# Fitting a helical minibinder to a Ruminococcus UPF0122 protein

The target was the UPF0122 protein E5Z56_06135 from Ruminococcus, or possibly one domain of it: MEKNIENSLLLDFYGELLTDKVRYATEMYYNDDLSLSEIADDMGITRQGVRDLIKRAEGNLQTFEEKLGLHKRFVETQEGLSKLKKSLEETKCVLDKEDKSSVIAKVDEMTLVVNELLNQE

The starting design was a 68-residue minibinder: HMSFGEKERARRRRQRAQLKELLKLTKELRAQLAIWVGDDGPAGRRARRLAKKIIAAVDKLVEITKAN

Predicted complex (target, then binder):
């Protein structure tokens, strides 16, 4: 069974929505990097039982993301904030050089990004 | 004790409030820059202070977005 980085991120958003047993196995697998055999030994179940719990978690996490979109919204917000931070650093540099027309253009770019972030659901 | 939905709604409210404050600061910065282009000396200093406030506001938004 291959480890998917996206599933690790979805666990950060939706882990509390999983049942206790499913969450426990899945966190040991993704966060603690334990093998299926190590998890099985810890939980007192078979290796296949652990695999089944993790598969159930992965299906649940995907369903939660399809319905709620919290990971998608986080990624889009982070991308927008990264663009804002870059534009602000450039604005400060241009202000230090006192290039007035370039500074206005940079602020207009920032305003567009802020409006895009405000229009997200 | 807050439910999952209550936590997410509270986080959205904080993000939206910070984005509205950021929008207000960017509009203020643009107004000061328009004056500065017209050759008013103090407007440049105000524009620099507004830019610093905007940077701080973006840093707060990054922290709020990462909090969970």
């Amino acid at each position: 069974m291959e480890k998917n980085i996206e599933n690790s991120l979805l666990l950060d958003f939706y882990g509390e929505l999983l049942t206790d047993k499913v969450r426990y196995a899945t966190e040991m697998y993704y966060n603690d990097d334990l093998s299926l055999s190590e998890i099985a030994d810890d939980m007192g179940i078979t290796r296949q039982g652990v695999r089944d719990l993790i598969k159930r978690a992965e299906g649940n996490l995907q369903t939660f993301e399809e319905k709620l979109g919290l990971h998608k919204r986080f990624v889009e917000t982070q991308e927008g904030l990264s663009k804002l931070k870059k534009s602000l650093e450039e604005t400060k540099c241009v202000l230090d050089k006192e290039d007035k027309s370039s500074v206005i253009a940079k602020v207009d770019e920032m305003t567009l990004v802020v409006n895009e972030l405000l229009n997200q659901e | 004790h807050m439910s999952f939905g209550e936590k997410e709604r509270a986080r959205r409210r904080r993000q939206r409030a910070q984005l509205k404050e950021l929008l207000k600061l960017t509009k203020e910065l643009r107004a000061q820059l328009a004056i500065w282009v017209g050759d008013d000396g103090p407007a440049g200093r105000r524009a620099r202070r507004l830019a610093k406030k905007i940077i701080a506001a973006v840093d707060k938004l990054v922290e709020i977005t990462k909090a969970n």

The site was a long, mostly helical surface. The binder's first helix ran from a patch around target Y14, E16, L17 and L70, past target L118, V114 and V107, to the region of target L95 and K100. Its second helix came back along target L88, L84 and L81. Salt bridges flanked this largely hydrophobic strip.

All structures here are models, and every effect on binding comes from a computed interface score rather than an experiment. Each trial mutated the binder and was compared with the reference, the best design up to that point.

## The flanks of the hydrophobic strip

Trial 1 made R12K on the first helix, where the arginine lay against target E121 and close to the like-charged target R73. The prediction was essentially unchanged. Lysine gave up the E121 contact and stayed near R73, and distant hydrogen bonds from binder W36 and R48 to the target backbone disappeared. Swapping one cation for another presumably left any repulsion in place.

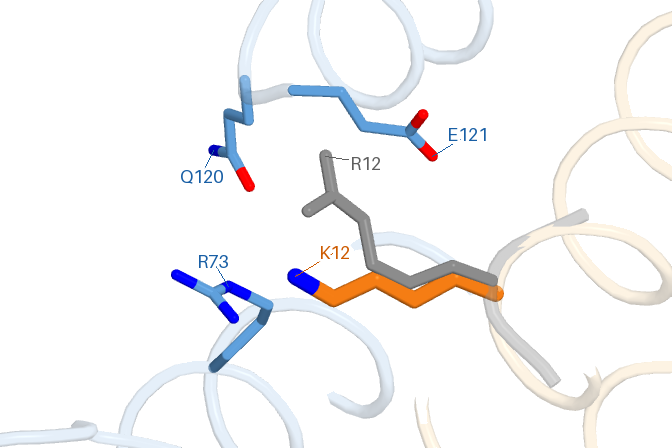
R12K is shown with target R73, Q120 and E121, with the old side chain gray, the new one orange and target residues blue, as in all the close-ups. Each close-up shows one of several predicted models, with close polar atoms joined by dashes; the text follows the consensus of the predictions, so the two can differ.

Trial 2 paired V37I+T65E. Binder V37 rested on target K100, while T65, near the end of the second helix, only grazed target F74, T77, Q78 and L81. The pair was level with the reference by the score. I37 had no steady partner, E65 formed a salt bridge with target R73, and the pose shifted. Binder Q18 picked up target E116, L117 and Q120 as binder R16 and L19 let go of that end of the target, so gains and losses may have cancelled.

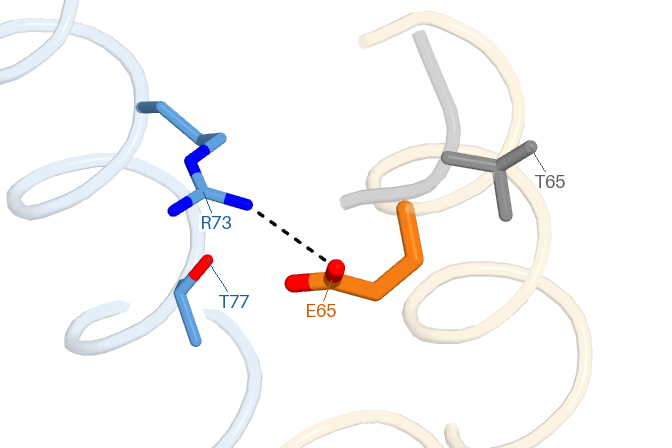
T65E is shown with target R73 and T77, the old binder laid onto the new pose.

Trial 3 combined W36M+R48Y. The tryptophan lay against target L95, E98 and K100, with a backbone hydrogen bond to K100. The arginine, on the second helix, touched target L95, hydrogen-bonded to its backbone and paired with target D96. Predicted binding hardly moved. M36 still reached L95 and K100, but Y48 found no lasting contact. The contacts do not explain why these losses cost so little.

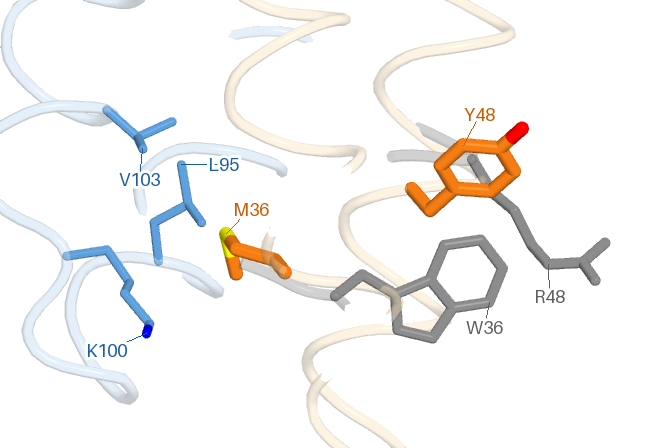
W36M+R48Y is shown with target L95, K100 and V103, the old binder laid onto the new pose.

In trial 4, L23M+L29I altered first-helix leucines that met target V114 and L118 (from L23) and V107 (from L29). The variant performed like the reference in silico. M23 lay along target T111, V114 and N115, and I29 kept V107. Both replacements were hydrophobic and similar in size to leucine, which probably preserved the packing. The starting design remained the reference.

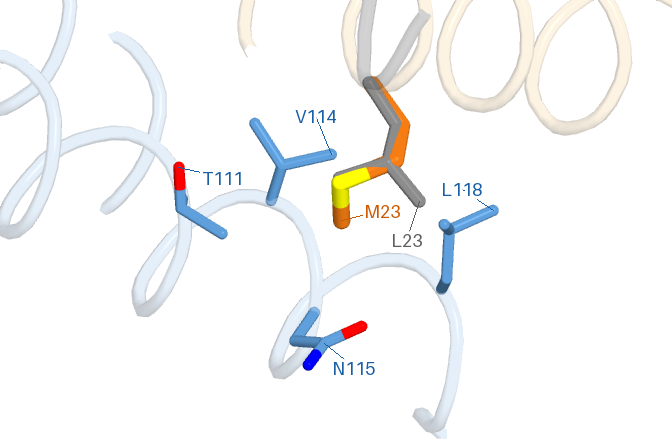
L23M is shown with target T111, V114, N115 and L118.

## The second helix and the N-terminal patch

Trial 5 introduced A51I+T65S on the second helix. A51 just brushed target L95, and T65 sat loosely by target F74, T77, Q78 and L81. This design came out ahead in the prediction and became the reference. I51 leaned on target K92, S65 settled against F74, and binder A34 gained a backbone hydrogen bond to target K100. Isoleucine may have filled space that alanine left open beside the lysine's aliphatic stem, but neither mutation was tested alone.

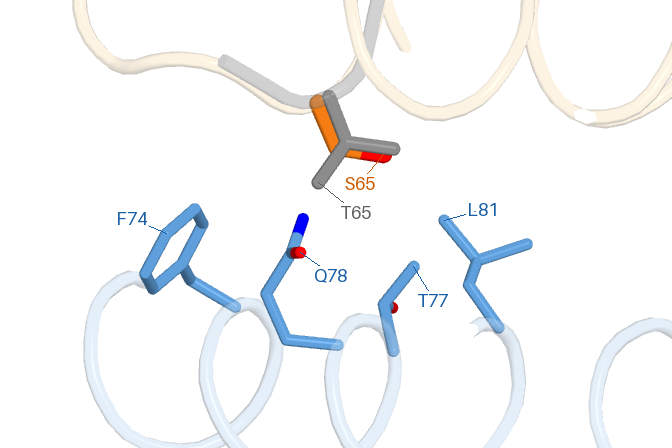
T65S is shown with target F74, T77, Q78 and L81.

Trial 6 tested K7R, at a lysine that formed a salt bridge with target E16. The score did not distinguish it from the reference. Arginine made the same bridge, suggesting that either cation could serve.

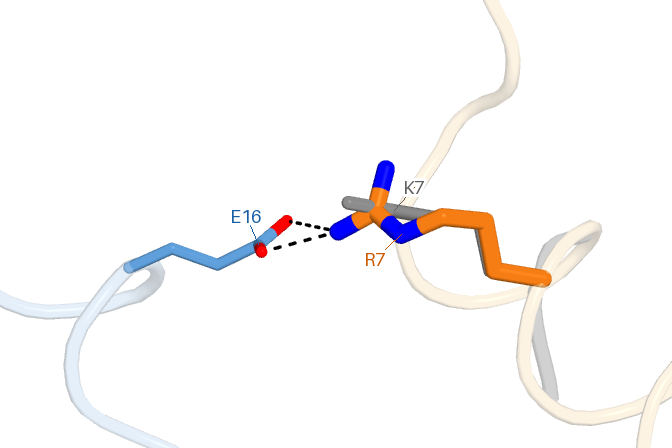
K7R is shown with target E16.

Trial 7 changed the same patch with F4Y+E8V. Binder F4 nestled among target Y14, E16, L17 and L70, with a backbone hydrogen bond to E16, and binder E8 also touched L70. No real change in binding was predicted. Y4 kept its packing against E16, L17 and L70, lost Y14 and hydrogen-bonded to the backbone of target F13, while V8 still met L70. An aromatic ring and a nonpolar contact with L70 both survived, which may explain the tie.

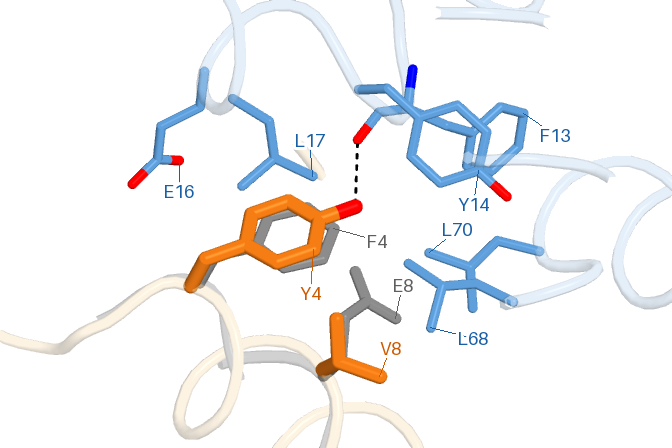
F4Y+E8V is shown with target F13, Y14, E16, L17, L68 and L70.

Trial 8 made S65P, replacing the serine that lay against target F74. The result was neutral in silico. Proline held no steady contact, but binder I64 took over at F74 and binder T26 met target T111. Proline disrupts helices, and was probably tolerated because it sat so near the chain's end.

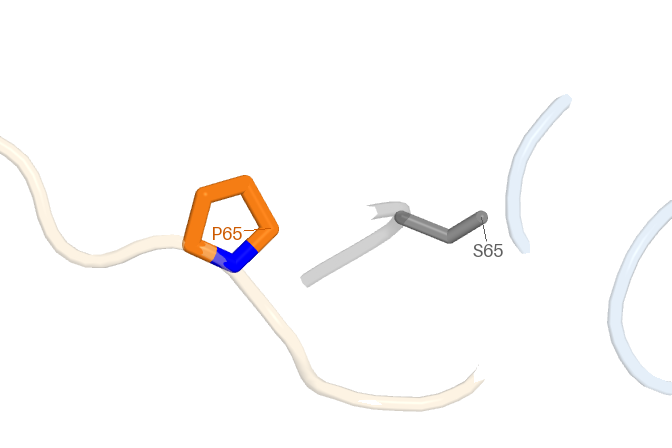
S65P is shown with the old binder laid onto the new pose and no target residue near enough to draw.

## The long faces of both helices

Trial 9 brought L19Y+R30T to the first helix. L19 covered target L117 and L118, while R30 lay across target V107 and D108 and formed a salt bridge with the aspartate. The pair was predicted to weaken binding. The binder took a different pose, in which Y19 retained only L117 and T30 had no stable partner. Threonine has neither arginine's reach nor its charge, and tyrosine may have been too bulky, so either could have been responsible.

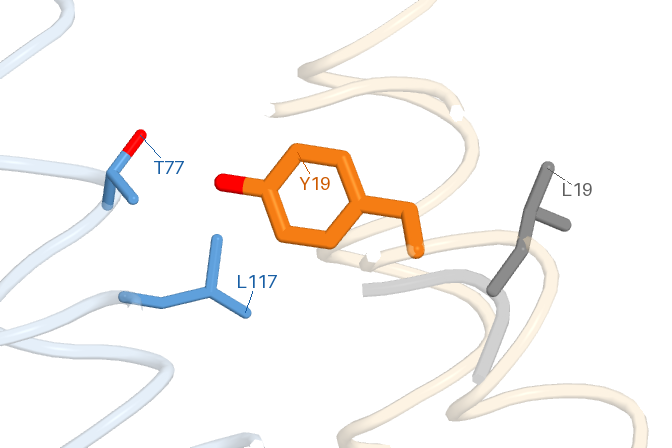
L19Y is shown with target T77 and L117, the old binder laid onto the new pose.

Trial 10 tried V62Q, where the reference's valine made only glancing contact with target Q78 and L81. It came out even in the prediction. Glutamine packed against both and hydrogen-bonded to target Q78 and S82, and binder L22 reached target L84. The extra bonds may simply have replaced ones to water, and the mutation was not kept.

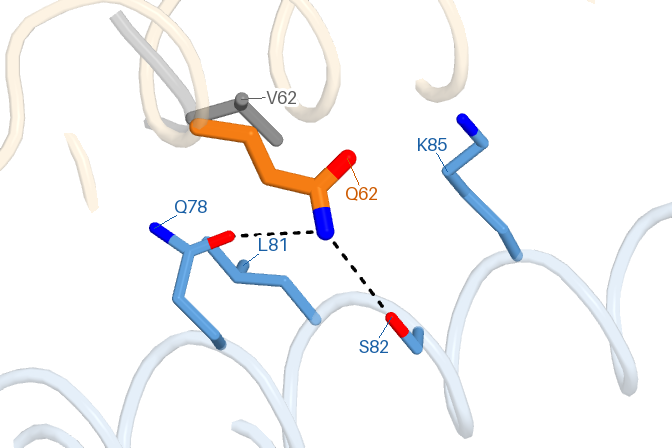
V62Q is shown with target Q78, L81, S82 and K85.

Trial 11 joined L33F+L61A. L33, on the first helix, sat against target V103 and V107, and L61, on the second, against target L81. The variant underperformed in silico. F33 touched target L95 and V103 but not V107, and A61 no longer reached the target. Binder R16 and A34 lost hydrogen bonds, and R48 lost its bridge to target D96. Crowding by the ring or a gap left by alanine could each account for the decline.

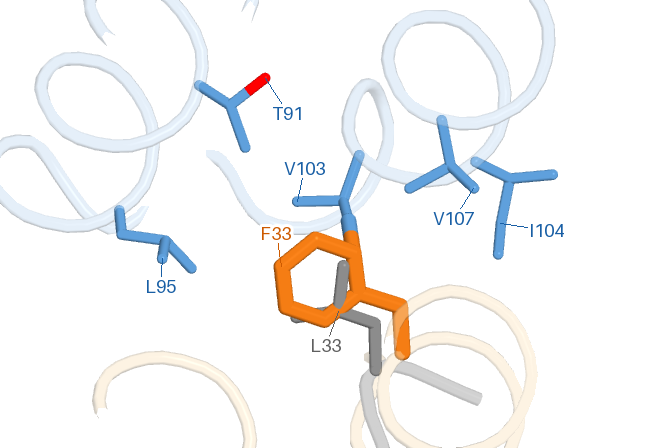
L33F is shown with target T91, L95, V103, I104 and V107.

## Around target L95, V103 and M110

Trial 12 applied R48Y by itself, removing an arginine that touched target L95 and paired with target D96. It was predicted to boost binding and was carried into the reference. Y48 lay against target K92, binder L33 gained target L95, and binder T26 gained target M110 and T111, although the A34 hydrogen bond was lost. A flat ring along the lysine's stem may have seated the helices more snugly. The same mutation had brought no gain in trial 3, but there it came with W36M and without A51I+T65S, so context apparently mattered.

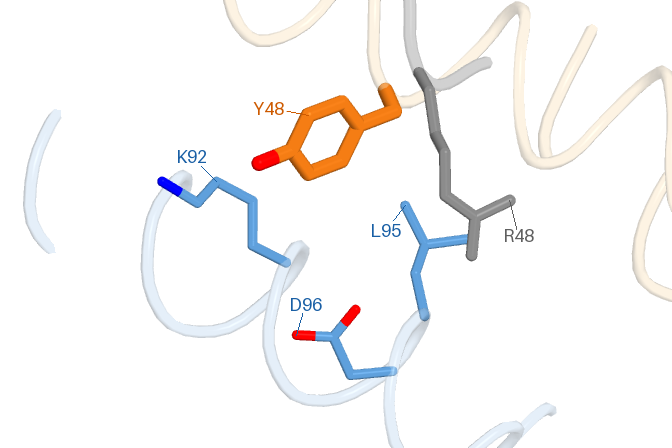
R48Y is shown with target K92, L95 and D96.

Trial 13 made L33I, at a leucine now touching target L95, V103 and V107. The design was inferior by the score. Isoleucine kept L95 and V103 but exchanged V107 for target I104. Binder L22, L29 and A47 found new contacts, while T26 lost target M110 and T111. Since the two residues are isomers, shape was the likely issue, with branching near the backbone disturbing the fit.

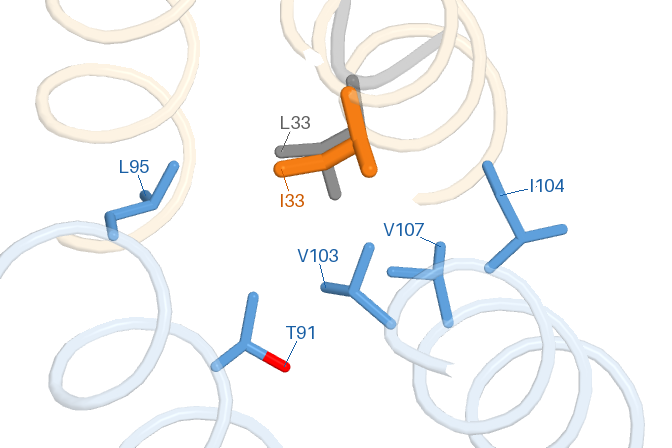
L33I is shown with target T91, L95, V103, I104 and V107.

Trial 14 combined T26I+I55A. The threonine, midway along the first helix, touched target M110 and T111, and the isoleucine, on the second, touched target L88. The pair outperformed the reference in silico and replaced it. I26 rested on M110, while A55 only skimmed L88. Binder L23 traded target L118 for T111, L33 lost target V107, and I51 lost target T91. A nonpolar side chain should suit methionine better than a hydroxyl does, and alanine may have let the helix settle, but their contributions were not separated.

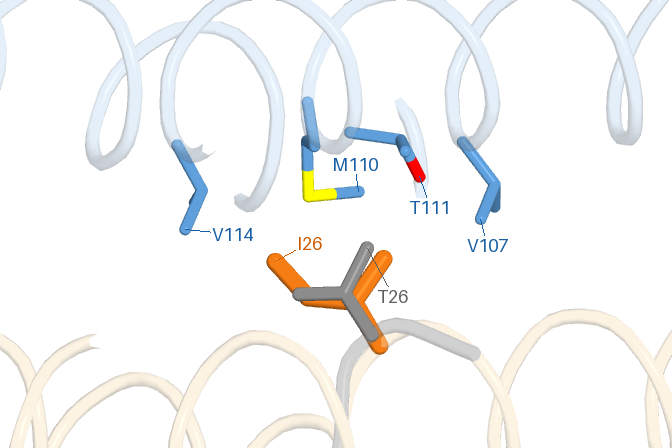
T26I is shown with target V107, M110, T111 and V114.

Trial 15 tested L33Q, where the leucine lay against target L95 and V103. It came out far behind in the prediction. Glutamine lost both partners and touched only target I104. Binder W36 also lost target E98, and D59 its bridge to target K85, despite new contacts from binder F4 and S65. A polar amide was probably costly among these aliphatic residues. Together with the phenylalanine and isoleucine variants, this suggested that position 33 needed both leucine's hydrophobicity and its shape.

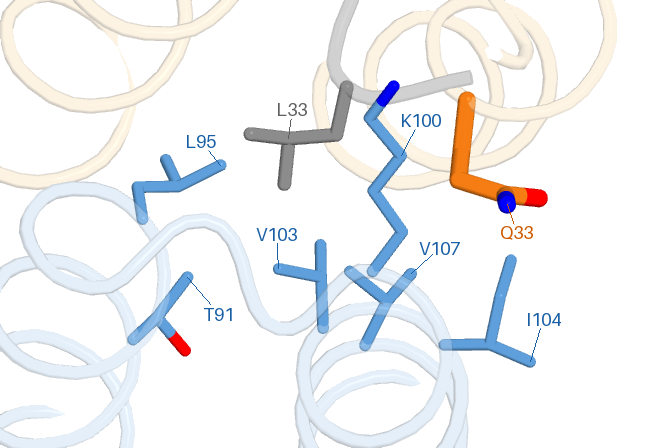
L33Q is shown with target T91, L95, K100, V103, I104 and V107.

## The patch at target E16 and L70

Trial 16 repeated K7R on the current reference, whose lysine still paired with target E16. Predicted binding stayed where it was. Arginine again kept the bridge, consistent with charge mattering more here than the group carrying it.

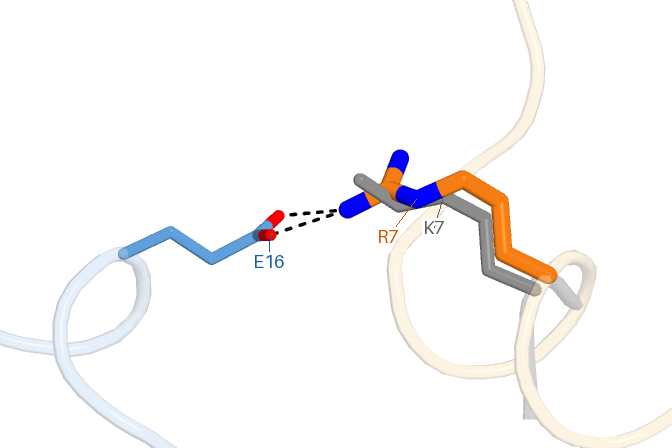
K7R is shown with target E16.

Trial 17 made E8Q+P42A. Binder E8 touched target L70, whereas P42, at the start of the second helix, had no regular target contact. The pair was predicted to diminish binding and was dropped. Q8 kept L70, A42 stayed clear of the target, and binder R12 gained hydrogen bonds to the backbone of target L117, L118 and Q120. Further along, binder R30 lost target I104, L33 lost target L95 and W36 lost target E98. Removing the proline may have loosened the turn between the helices, but the mutated residues' own contacts do not explain the result.

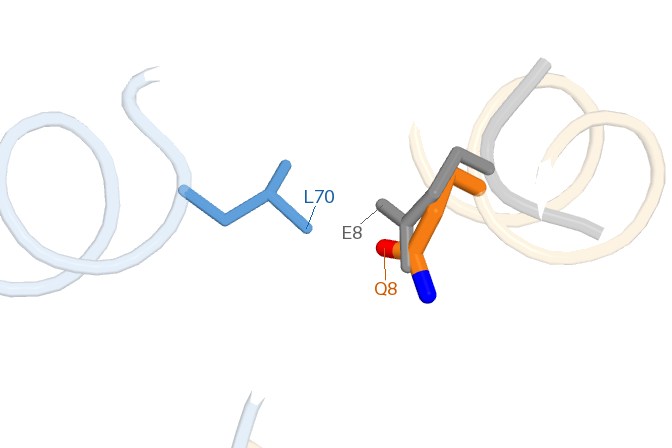
E8Q is shown with target L70.

## The assembled interface

The best design came from trial 14. It carried T26I+R48Y+A51I+I55A+T65S and was far superior to the start by the score, with a confidently predicted interface.

Its sequence was: HMSFGEKERARRRRQRAQLKELLKLIKELRAQLAIWVGDDGPAGRRAYRLIKKIAAAVDKLVEISKAN

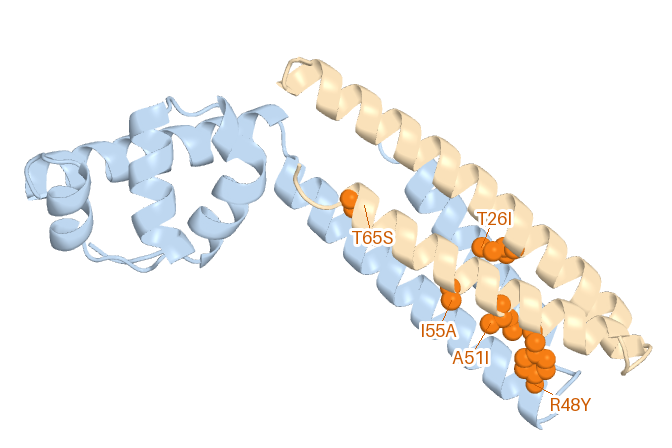
The final complex is shown with the target pale blue, the binder pale orange and the side chains that differ from the start as orange spheres.

## What this target wants

The predictions favored a continuous hydrophobic face across both helices. On the first, binder L19, L22, L23, I26, L29 and L33 covered the target from L118 through V114, M110 and V107 to V103, with W36 beside target L95 and K100. On the second, binder I51, I54, V58, L61 and V62 followed target K92, L88, L84 and L81. Tyrosine was preferred at binder position 48 once A51I+T65S was present, and in the final model it lay against target K92 and L95 and hydrogen-bonded to D96. The favored combinations put isoleucine at binder positions 26 and 51 and small residues at 55 and 65.

Around that face, the models kept an aromatic residue at binder position 4 and complementary charges: lysine or arginine at 7 for target E16, R30 for target D108, D40 for target K100 and D59 for target K85. Adding polar contacts at binder positions 62 or 65 brought no predicted gain.

Above all, the predictions favored keeping leucine at binder position 33, where a change of shape was unfavorable and polar glutamine much more so. They also argued against L19Y+R30T, L33F+L61A and E8Q+P42A, though only as pairs.